# Side-chain changes in a minibinder for the phosphatase SixA

The target is the phosphohistidine phosphatase SixA from an Elusimicrobiota bacterium: MKGYMEIVFMRHANALSAREAGVHSDGERPLSENGVREAREAAEELAGRGFRPSAIVTSPLRRAMQTAQQAAAVFPGTDIHPEPGLASASDPAELAKSLIRDAAGPILVVGHHPAIGLMAAPFLGKAFSFSTAGFLRLAIAADGEVSVLDSRGCEEL

The starting design is an 85-residue minibinder: MAKKSRKFSKEELLEVKKAERKAKAGKMTDQDRDDVLEFLFSVLGPVSAEDLEEFYKRMKELGAFNENEQDQYQEFLDRLNELRR

Here is the predicted structure of the unmutated complex.
Amino acid sequence: MKGYMEIVFMRHANALSAREAGVHSDGERPLSENGVREAREAAEELAGRGFRPSAIVTSPLRRAMQTAQQAAAVFPGTDIHPEPGLASASDPAELAKSLIRDAAGPILVVGHHPAIGLMAAPFLGKAFSFSTAGFLRLAIAADGEVSVLDSRGCEEL
Amino acid sequence: MAKKSRKFSKEELLEVKKAERKAKAGKMTDQDRDDVLEFLFSVLGPVSAEDLEEFYKRMKELGAFNENEQDQYQEFLDRLNELRR
Repeated sequence: MKGYMEIVFMRHANALSAREAGVHSDGERPLSENGVREAREAAEELAGRGFRPSAIVTSPLRRAMQTAQQAAAVFPGTDIHPEPGLASASDPAELAKSLIRDAAGPILVVGHHPAIGLMAAPFLGKAFSFSTAGFLRLAIAADGEVSVLDSRGCEEL
Repeated sequence: MAKKSRKFSKEELLEVKKAERKAKAGKMTDQDRDDVLEFLFSVLGPVSAEDLEEFYKRMKELGAFNENEQDQYQEFLDRLNELRR
């Protein structure tokens, strides 16, 4: 790699409603069966395209954690790091910058609509809307040049 | 407890306007309702309770919500009211 950093922004996969899951809070909502499948498939697409994260940073909410766990199964040996700011960020763009600044290598970031798409904004000058398990993969050079390497299920706002 | 809050960002307002347009047109899908709910929880705390409540009330007036998510909307309202204390 020519002195650049890779980051993938991913929205958690499809989740059951609180009522469907028999839970009483939004944070306890688990992935649906379909969501488990699509989380695994999204990570497999990334792996097939050559993405190799050194870490997975995720919202601590159950559906995001479960998405990260499916991804970790595709990337053996990659640790999952909960990041509370991904569940309720006061400034998504600044959170994205701090995650990149602190990263030791490529990272996968699992978060929520719409903040996960707003995290891309400082790098591309525009924000994105994500479907569940959608992702945007960026390469950010040391000089600040940004390239979009891959995407799934996202569109410009 | 954080004392400072902010208005919706320009980008967040785009999400607000998108949701309102779909609700006005009667074109809210189950995915769209889930997106609105995620939005509400994601900006709960950072964004001023007044702006957030205004958006919630407008979406409710437009008929955007259904019974399947009632527990989640009630949780949102409870937490919103706590922020005002």

The site centers on the target's R11, H12, R63 and H113, a cluster suited to receiving negative charge. Target residues A18, R19, D26 and R29 lie to one side, and S90, P114 and L118 to the other. The binder meets this surface with helices 1, 2 and 4 and a loop. All structures and effects described here come from prediction, and real binding may differ.

Each mutant is compared with the current lead, which at first is the starting design.

## E75R

The E75R mutant's predicted engagement with the target fades sharply. The binder's E75, in helix 4, rests against target S25 and hydrogen bonds to the backbone of D26. With arginine there, the model cannot place the binder reliably. A carboxylate can accept a hydrogen bond from a backbone NH, whereas arginine is a donor, which may explain the loss.

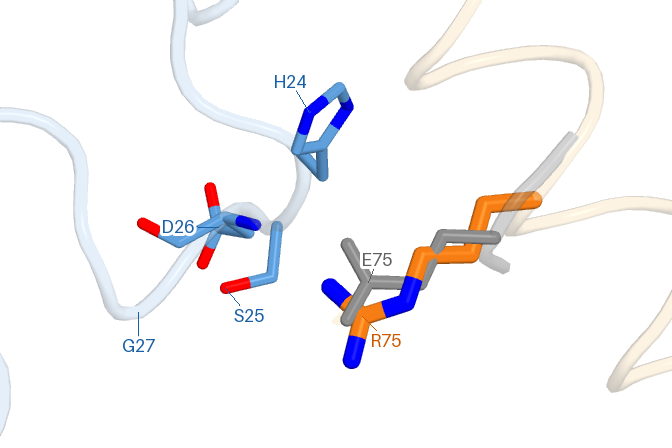
E75R beside target H24, S25, D26 and G27, with the old side chain gray, the new one orange and target residues blue. Here and below, any dashes link polar atoms that lie close in one sampled model; the text follows the consensus of the predictions, so the two can differ.

## E38F and L44M

Together, E38F and L44M are predicted to destabilize the complex severely. From helix 2, the binder's E38 forms salt bridges with target R11 and R63 and hydrogen bonds to H12 and the H113 backbone. Loop residue L44 only grazes target S88. The mutant has no dependable bound arrangement. Phenylalanine cannot supply those polar bonds and is the likelier cause, although the changes are not separated.

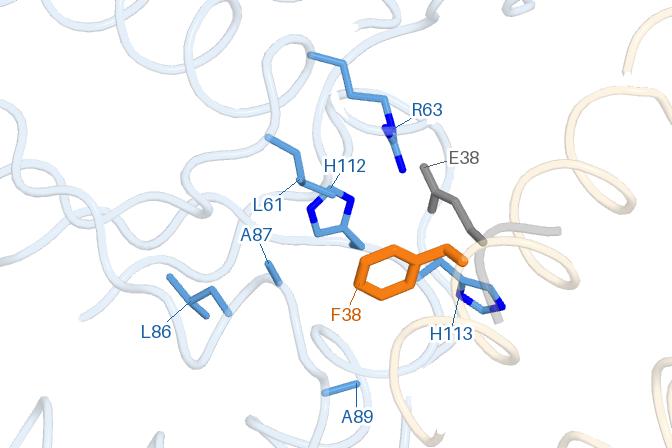
E38F among target residues including R63, H112 and H113.

## S42D and Q70K

Carrying S42D and Q70K, the binder is expected to interact more strongly than the current lead. Its S42, in helix 2, makes only glancing contacts, but D42 settles against target H113 and P114 and hydrogen bonds to the A115 backbone. These residues lie at the start of a target helix, where exposed NH groups suit a carboxylate. Binder position 70, in helix 4, just brushes target R19 before and after.

Elsewhere, binder L14 gains contact with target L157, and binder E15 trades a hydrogen bond to H113 for one to S129. D42 is the plausible source of the gain, but it is not tested alone. Both changes are carried forward.

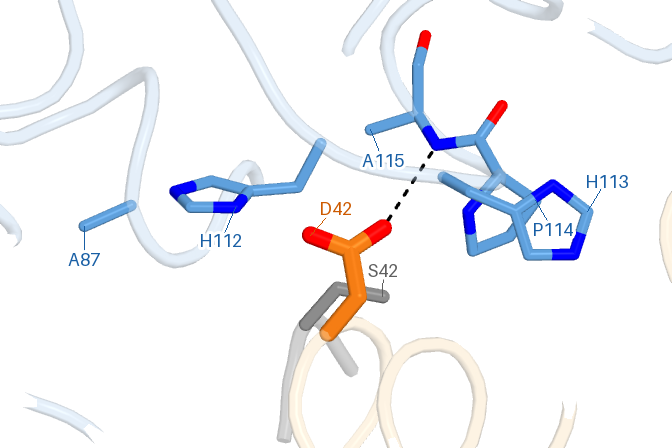
S42D beside target A87, H112, H113, P114 and A115.

## E15P

Computed against the current lead, E15P is strongly negative for binding. The binder's E15, in helix 1, lies against target H113 and L157 and hydrogen bonds to S129. The proline mutant finds no convincing position on the target. Proline cannot make that side-chain bond, and its lack of a backbone NH probably disturbs the helix too.

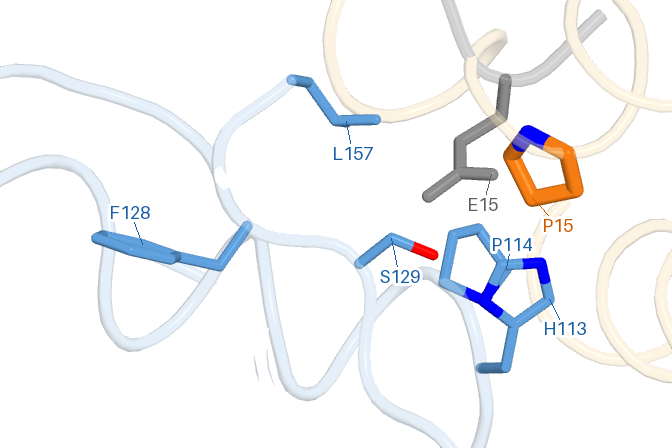
E15P, laid onto the earlier design's pose, near target H113, P114, F128, S129 and L157.

## Y73E

Y73E leaves the binder's predicted hold on the target much tighter. Neither tyrosine nor glutamate at this helix 4 position keeps steady contact with the target. The gains appear elsewhere: binder R6 and the backbone of D42 each hydrogen bond to the target's A89 backbone, and binder E15 meets P114. The effect may be indirect, through how the binder's helices sit, but the contacts do not establish why. Y73E joins S42D and Q70K in the current lead.

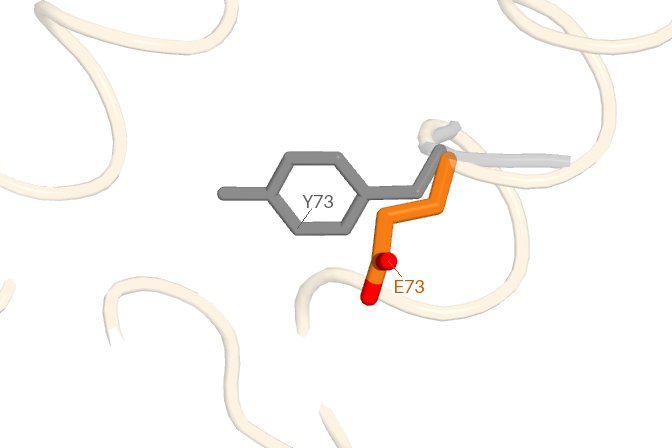
Y73E, with no target residue close enough to be drawn.

## E15T

The E15T mutant underperforms the current lead in the prediction. Glutamate at this binder position touches target P114 and L157 and bonds to S129, while threonine only skims H113 and L157. Hydrogen bonds from binder K18 to S129, Q31 to N14 and Q72 to D26 also disappear. Threonine is polar, but seems too short to stand in for glutamate.

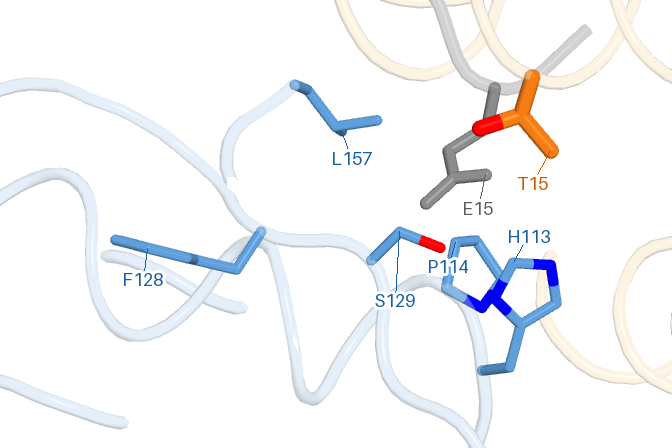
E15T near target H113, P114, F128, S129 and L157.

## F41G and Q72P

With F41G and Q72P, engagement with the target likely fades greatly. The binder's F41, in helix 2, rests on target D26, while Q72, in helix 4, hydrogen bonds to D26 and the A18 backbone. No reliable complex emerges for the mutant. Glycine removes the ring, proline removes the bonding amide, and both tend to destabilize helices, so either could be responsible.

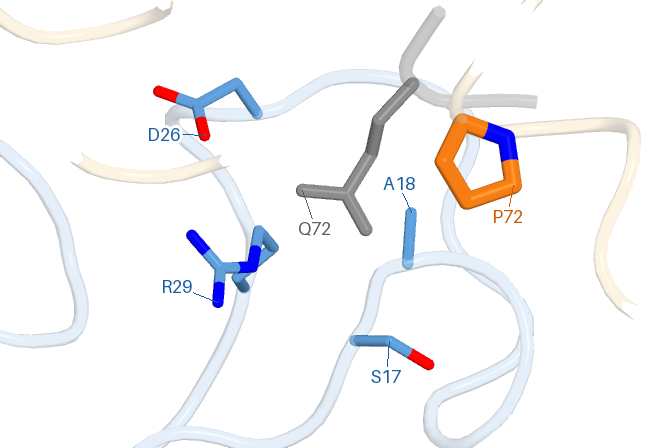
Q72P near target S17, A18, D26 and R29.

## P46N

P46N is predicted to leave the stability of the complex about unchanged. In a binder loop, P46 lies against target A89 and S90. Asparagine keeps the S90 contact and hydrogen bonds to S88 and the A89 backbone, but binder R6 and D42 lose their bonds to A89. The new bonds may simply offset the lost ones, and the current lead keeps proline.

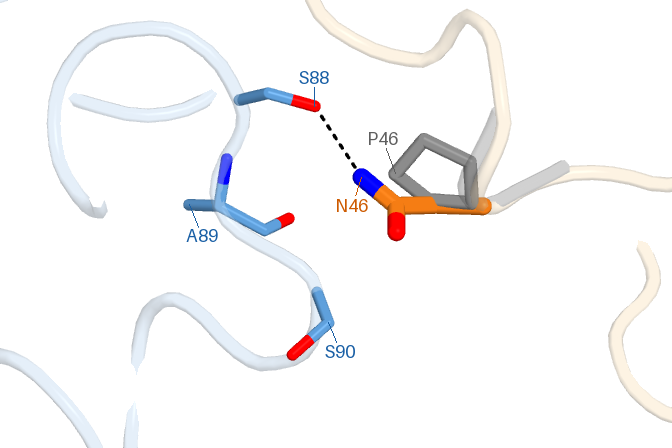
P46N beside target S88, A89 and S90.

## E15I

Carrying E15I, the binder forms a weaker modelled interaction than the current lead. Isoleucine fits against target H113 and L157 but cannot make glutamate's hydrogen bond to S129. As with threonine, binder K18, Q31 and Q72 lose hydrogen bonds as well. Nonpolar contact alone appears insufficient here, and the position probably needs both reach and a polar tip.

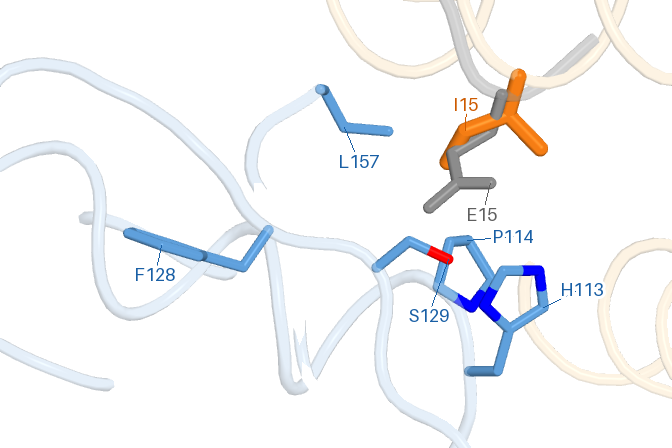
E15I near target H113, P114, F128, S129 and L157.

## E12A

The computed effect of E12A on binding is strongly negative. The binder's E12, in helix 1, leans on target L118, which alanine hardly reaches. Binder E15 also loses contact with P114, and the R6 and D42 bonds to A89 disappear. Glutamate's methylene groups may usefully cover the leucine, though that small contact does not fully explain so large a drop.

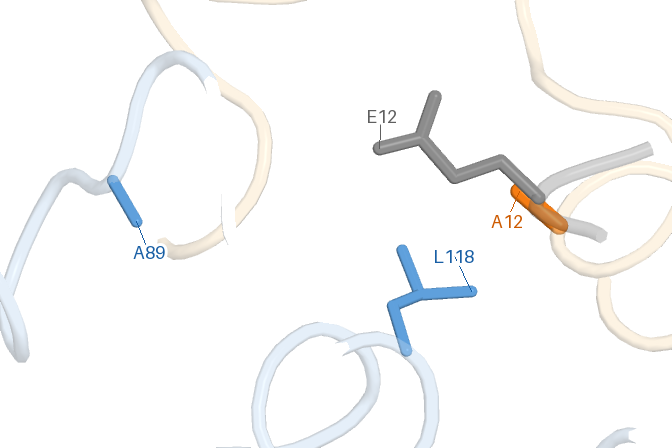
E12A with target A89 and L118.

## F41H and D42N

F41H with D42N leaves the expected hold on the target looser. Histidine keeps the binder's contact with target D26. N42 preserves the bonds to the A89 and A115 backbones and adds one to A87, while binder R6 loses its bond to the S90 backbone. A neutral amide may suit the start of the target helix less well than a carboxylate, but the changed ring at 41 could also account for the decline.

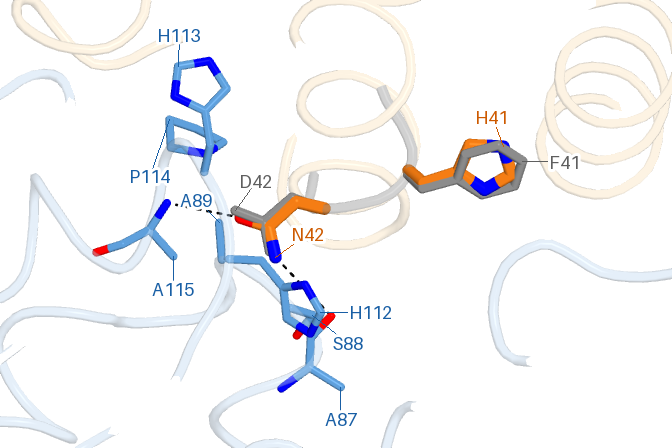
D42N and F41H, with target residues including A87, A89, H113, P114 and A115.

## F41A and D71E

The pair F41A and D71E is predicted to fall far short of the current lead. Before the changes, binder F41 covers target D26, and D71, in helix 4, forms a salt bridge with target R19. Afterward, the binder's placement is uncertain. D71E keeps the charge, so suspicion falls on the missing ring, although a longer acid could also fit poorly.

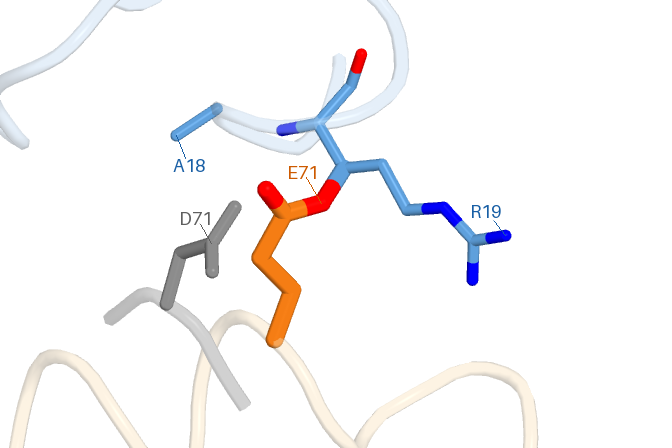
D71E near target A18 and R19.

## E11R and N68H

With E11R and N68H, the binder's predicted engagement weakens markedly. Its E11, in helix 1, touches target L118 and A127. Arginine keeps these contacts, reaches A121 and hydrogen bonds to the G125 backbone. Position 68, in helix 4, remains at the fringe near target S17 and R19. However, binder E12 loses L118, E15 loses its bond to S129, and D42 loses H113. Arginine may gain its contacts by displacing helix 1, but its effect is not isolated.

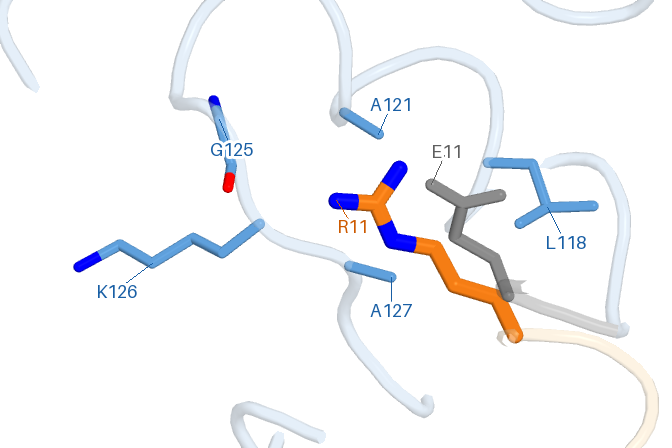
E11R near target L118, A121, G125, K126 and A127.

## E38R and D42E

E38R and D42E together greatly destabilize the modelled complex. The binder's E38 pairs with target R11 and R63, and D42 bonds to the A115 backbone. The mutant yields no trustworthy binding arrangement. Arginine at 38 would bring positive charge to an already basic pocket, making repulsion a likely reason. The extra length of E42 may contribute.

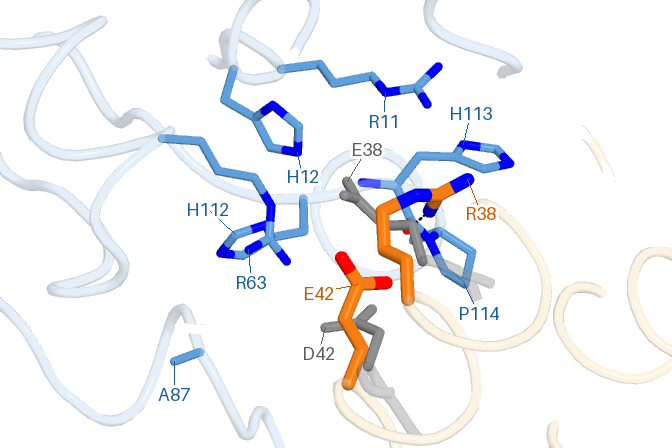
E38R and D42E among target residues including R11, H12, R63, H113 and P114.

## E67L

Carrying E67L, the binder roughly matches the current lead in predicted strength. E67, in binder helix 4, forms a salt bridge with target R19, whereas leucine makes no lasting target contact. The binder's Q31 bond to N14 and its salt bridges from D34 to R29 and E38 to R63 also vanish. The contacts do not explain why this costs so little, though binder D71 may be partner enough for R19. The change is not kept.

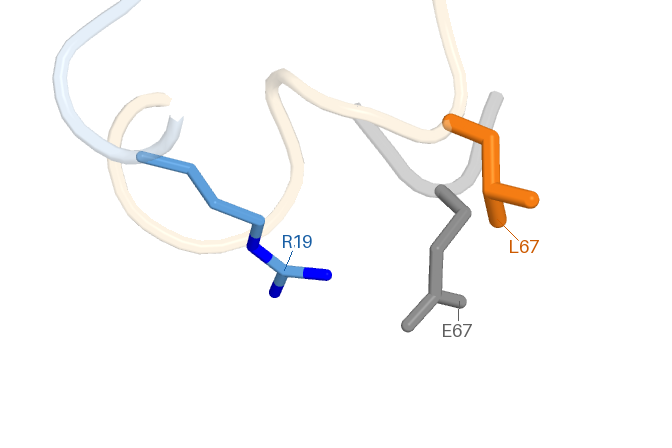
E67L near target R19.

## E75Y

Computed against the current lead, E75Y is very unfavorable for binding. The binder's E75 nestles against target S25 and D26 and bonds to the D26 backbone. With tyrosine, the model no longer settles on a complex. A neutral ring thus fares like the positive arginine, suggesting that this spot prefers a carboxylate to a bulkier group.

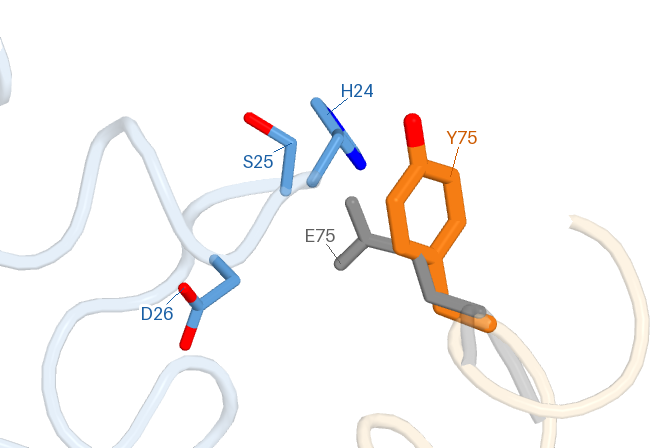
E75Y, laid onto the earlier design's pose, beside target H24, S25 and D26.

## F41Y and D42L

F41Y with D42L loosens the binder's predicted hold. Tyrosine maintains the contact with target D26. Leucine touches target A87, S88, H112 and A115 and keeps the backbone bond to A89, which needs no particular side chain, but it cannot replace aspartate's bond to A115. Binder E15 also loses its bond to S129. The missing carboxylate is a reasonable explanation, though Y41 may share responsibility.

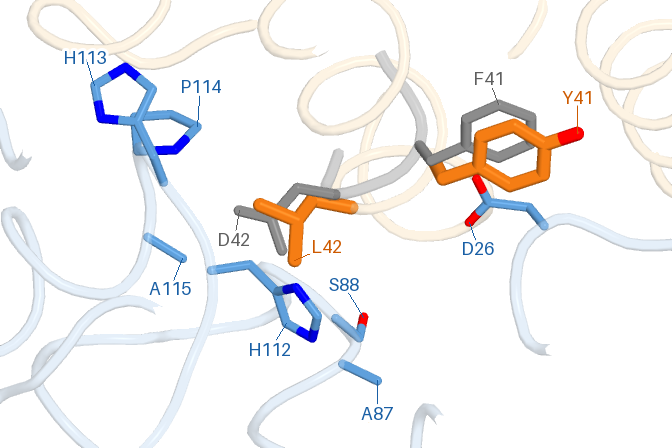
D42L and F41Y, with target residues including D26, A87, S88, H112 and A115.

## E15W and D34E

The combination of E15W and D34E is expected to underperform the current lead by a wide margin. In binder helix 2, E34 retains aspartate's salt bridge with target R29. W15 lies against target H113 and L157 and hydrogen bonds to H113 instead of S129, while binder L14 loses L157 and K18 loses S129. The bulky ring probably unsettles helix 1, consistent with the other losses at position 15, though D34E is not ruled out.

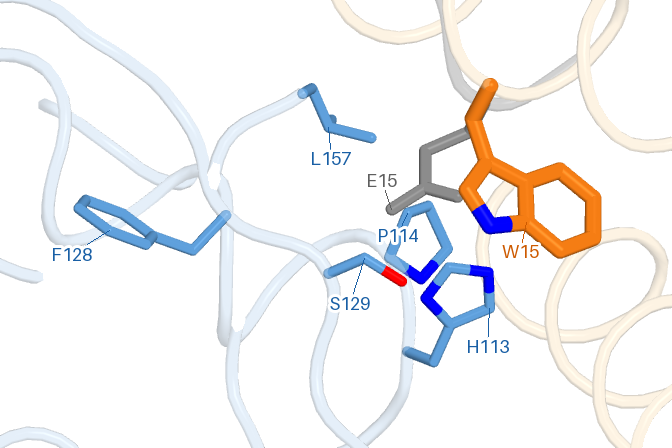
E15W near target H113, P114, F128, S129 and L157.

## What this target wants from a binder

The best design carries S42D, Q70K and Y73E, and is predicted to bind far better than the start, with a confidently modelled interface.

Its sequence is: MAKKSRKFSKEELLEVKKAERKAKAGKMTDQDRDDVLEFLFDVLGPVSAEDLEEFYKRMKELGAFNENEKDQEQEFLDRLNELRR

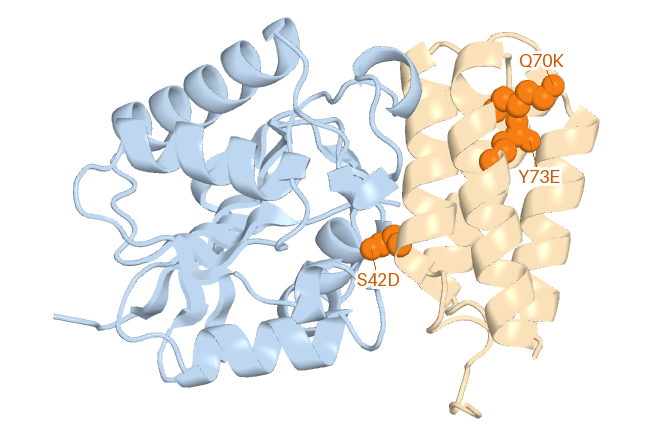
The whole final complex, with the target pale blue, the binder pale orange and the side chains that differ from the start as orange spheres.

The predictions favor well-placed acidic side chains on the binder. In helix 2, E38 occupies the pocket formed by target R11, H12, R63 and H113, while D42 meets the backbone at A115. An aromatic ring at 41, preferably phenylalanine, covers target D26. These preferences all rest on paired changes.

Single changes give firmer support to glutamate at binder position 75 for the target's D26 backbone, at 15 for S129, and at 12 against L118. Glutamate is also favored over tyrosine at 73, away from direct contact. Positions 46 and 67 tolerate asparagine and leucine, respectively.

The predictions disfavor aromatic or positive replacements at 38 and 75, trimming the side chains at 12 or 41, and proline within the contacting helices. New contacts offer little predicted benefit when they come at the expense of established ones.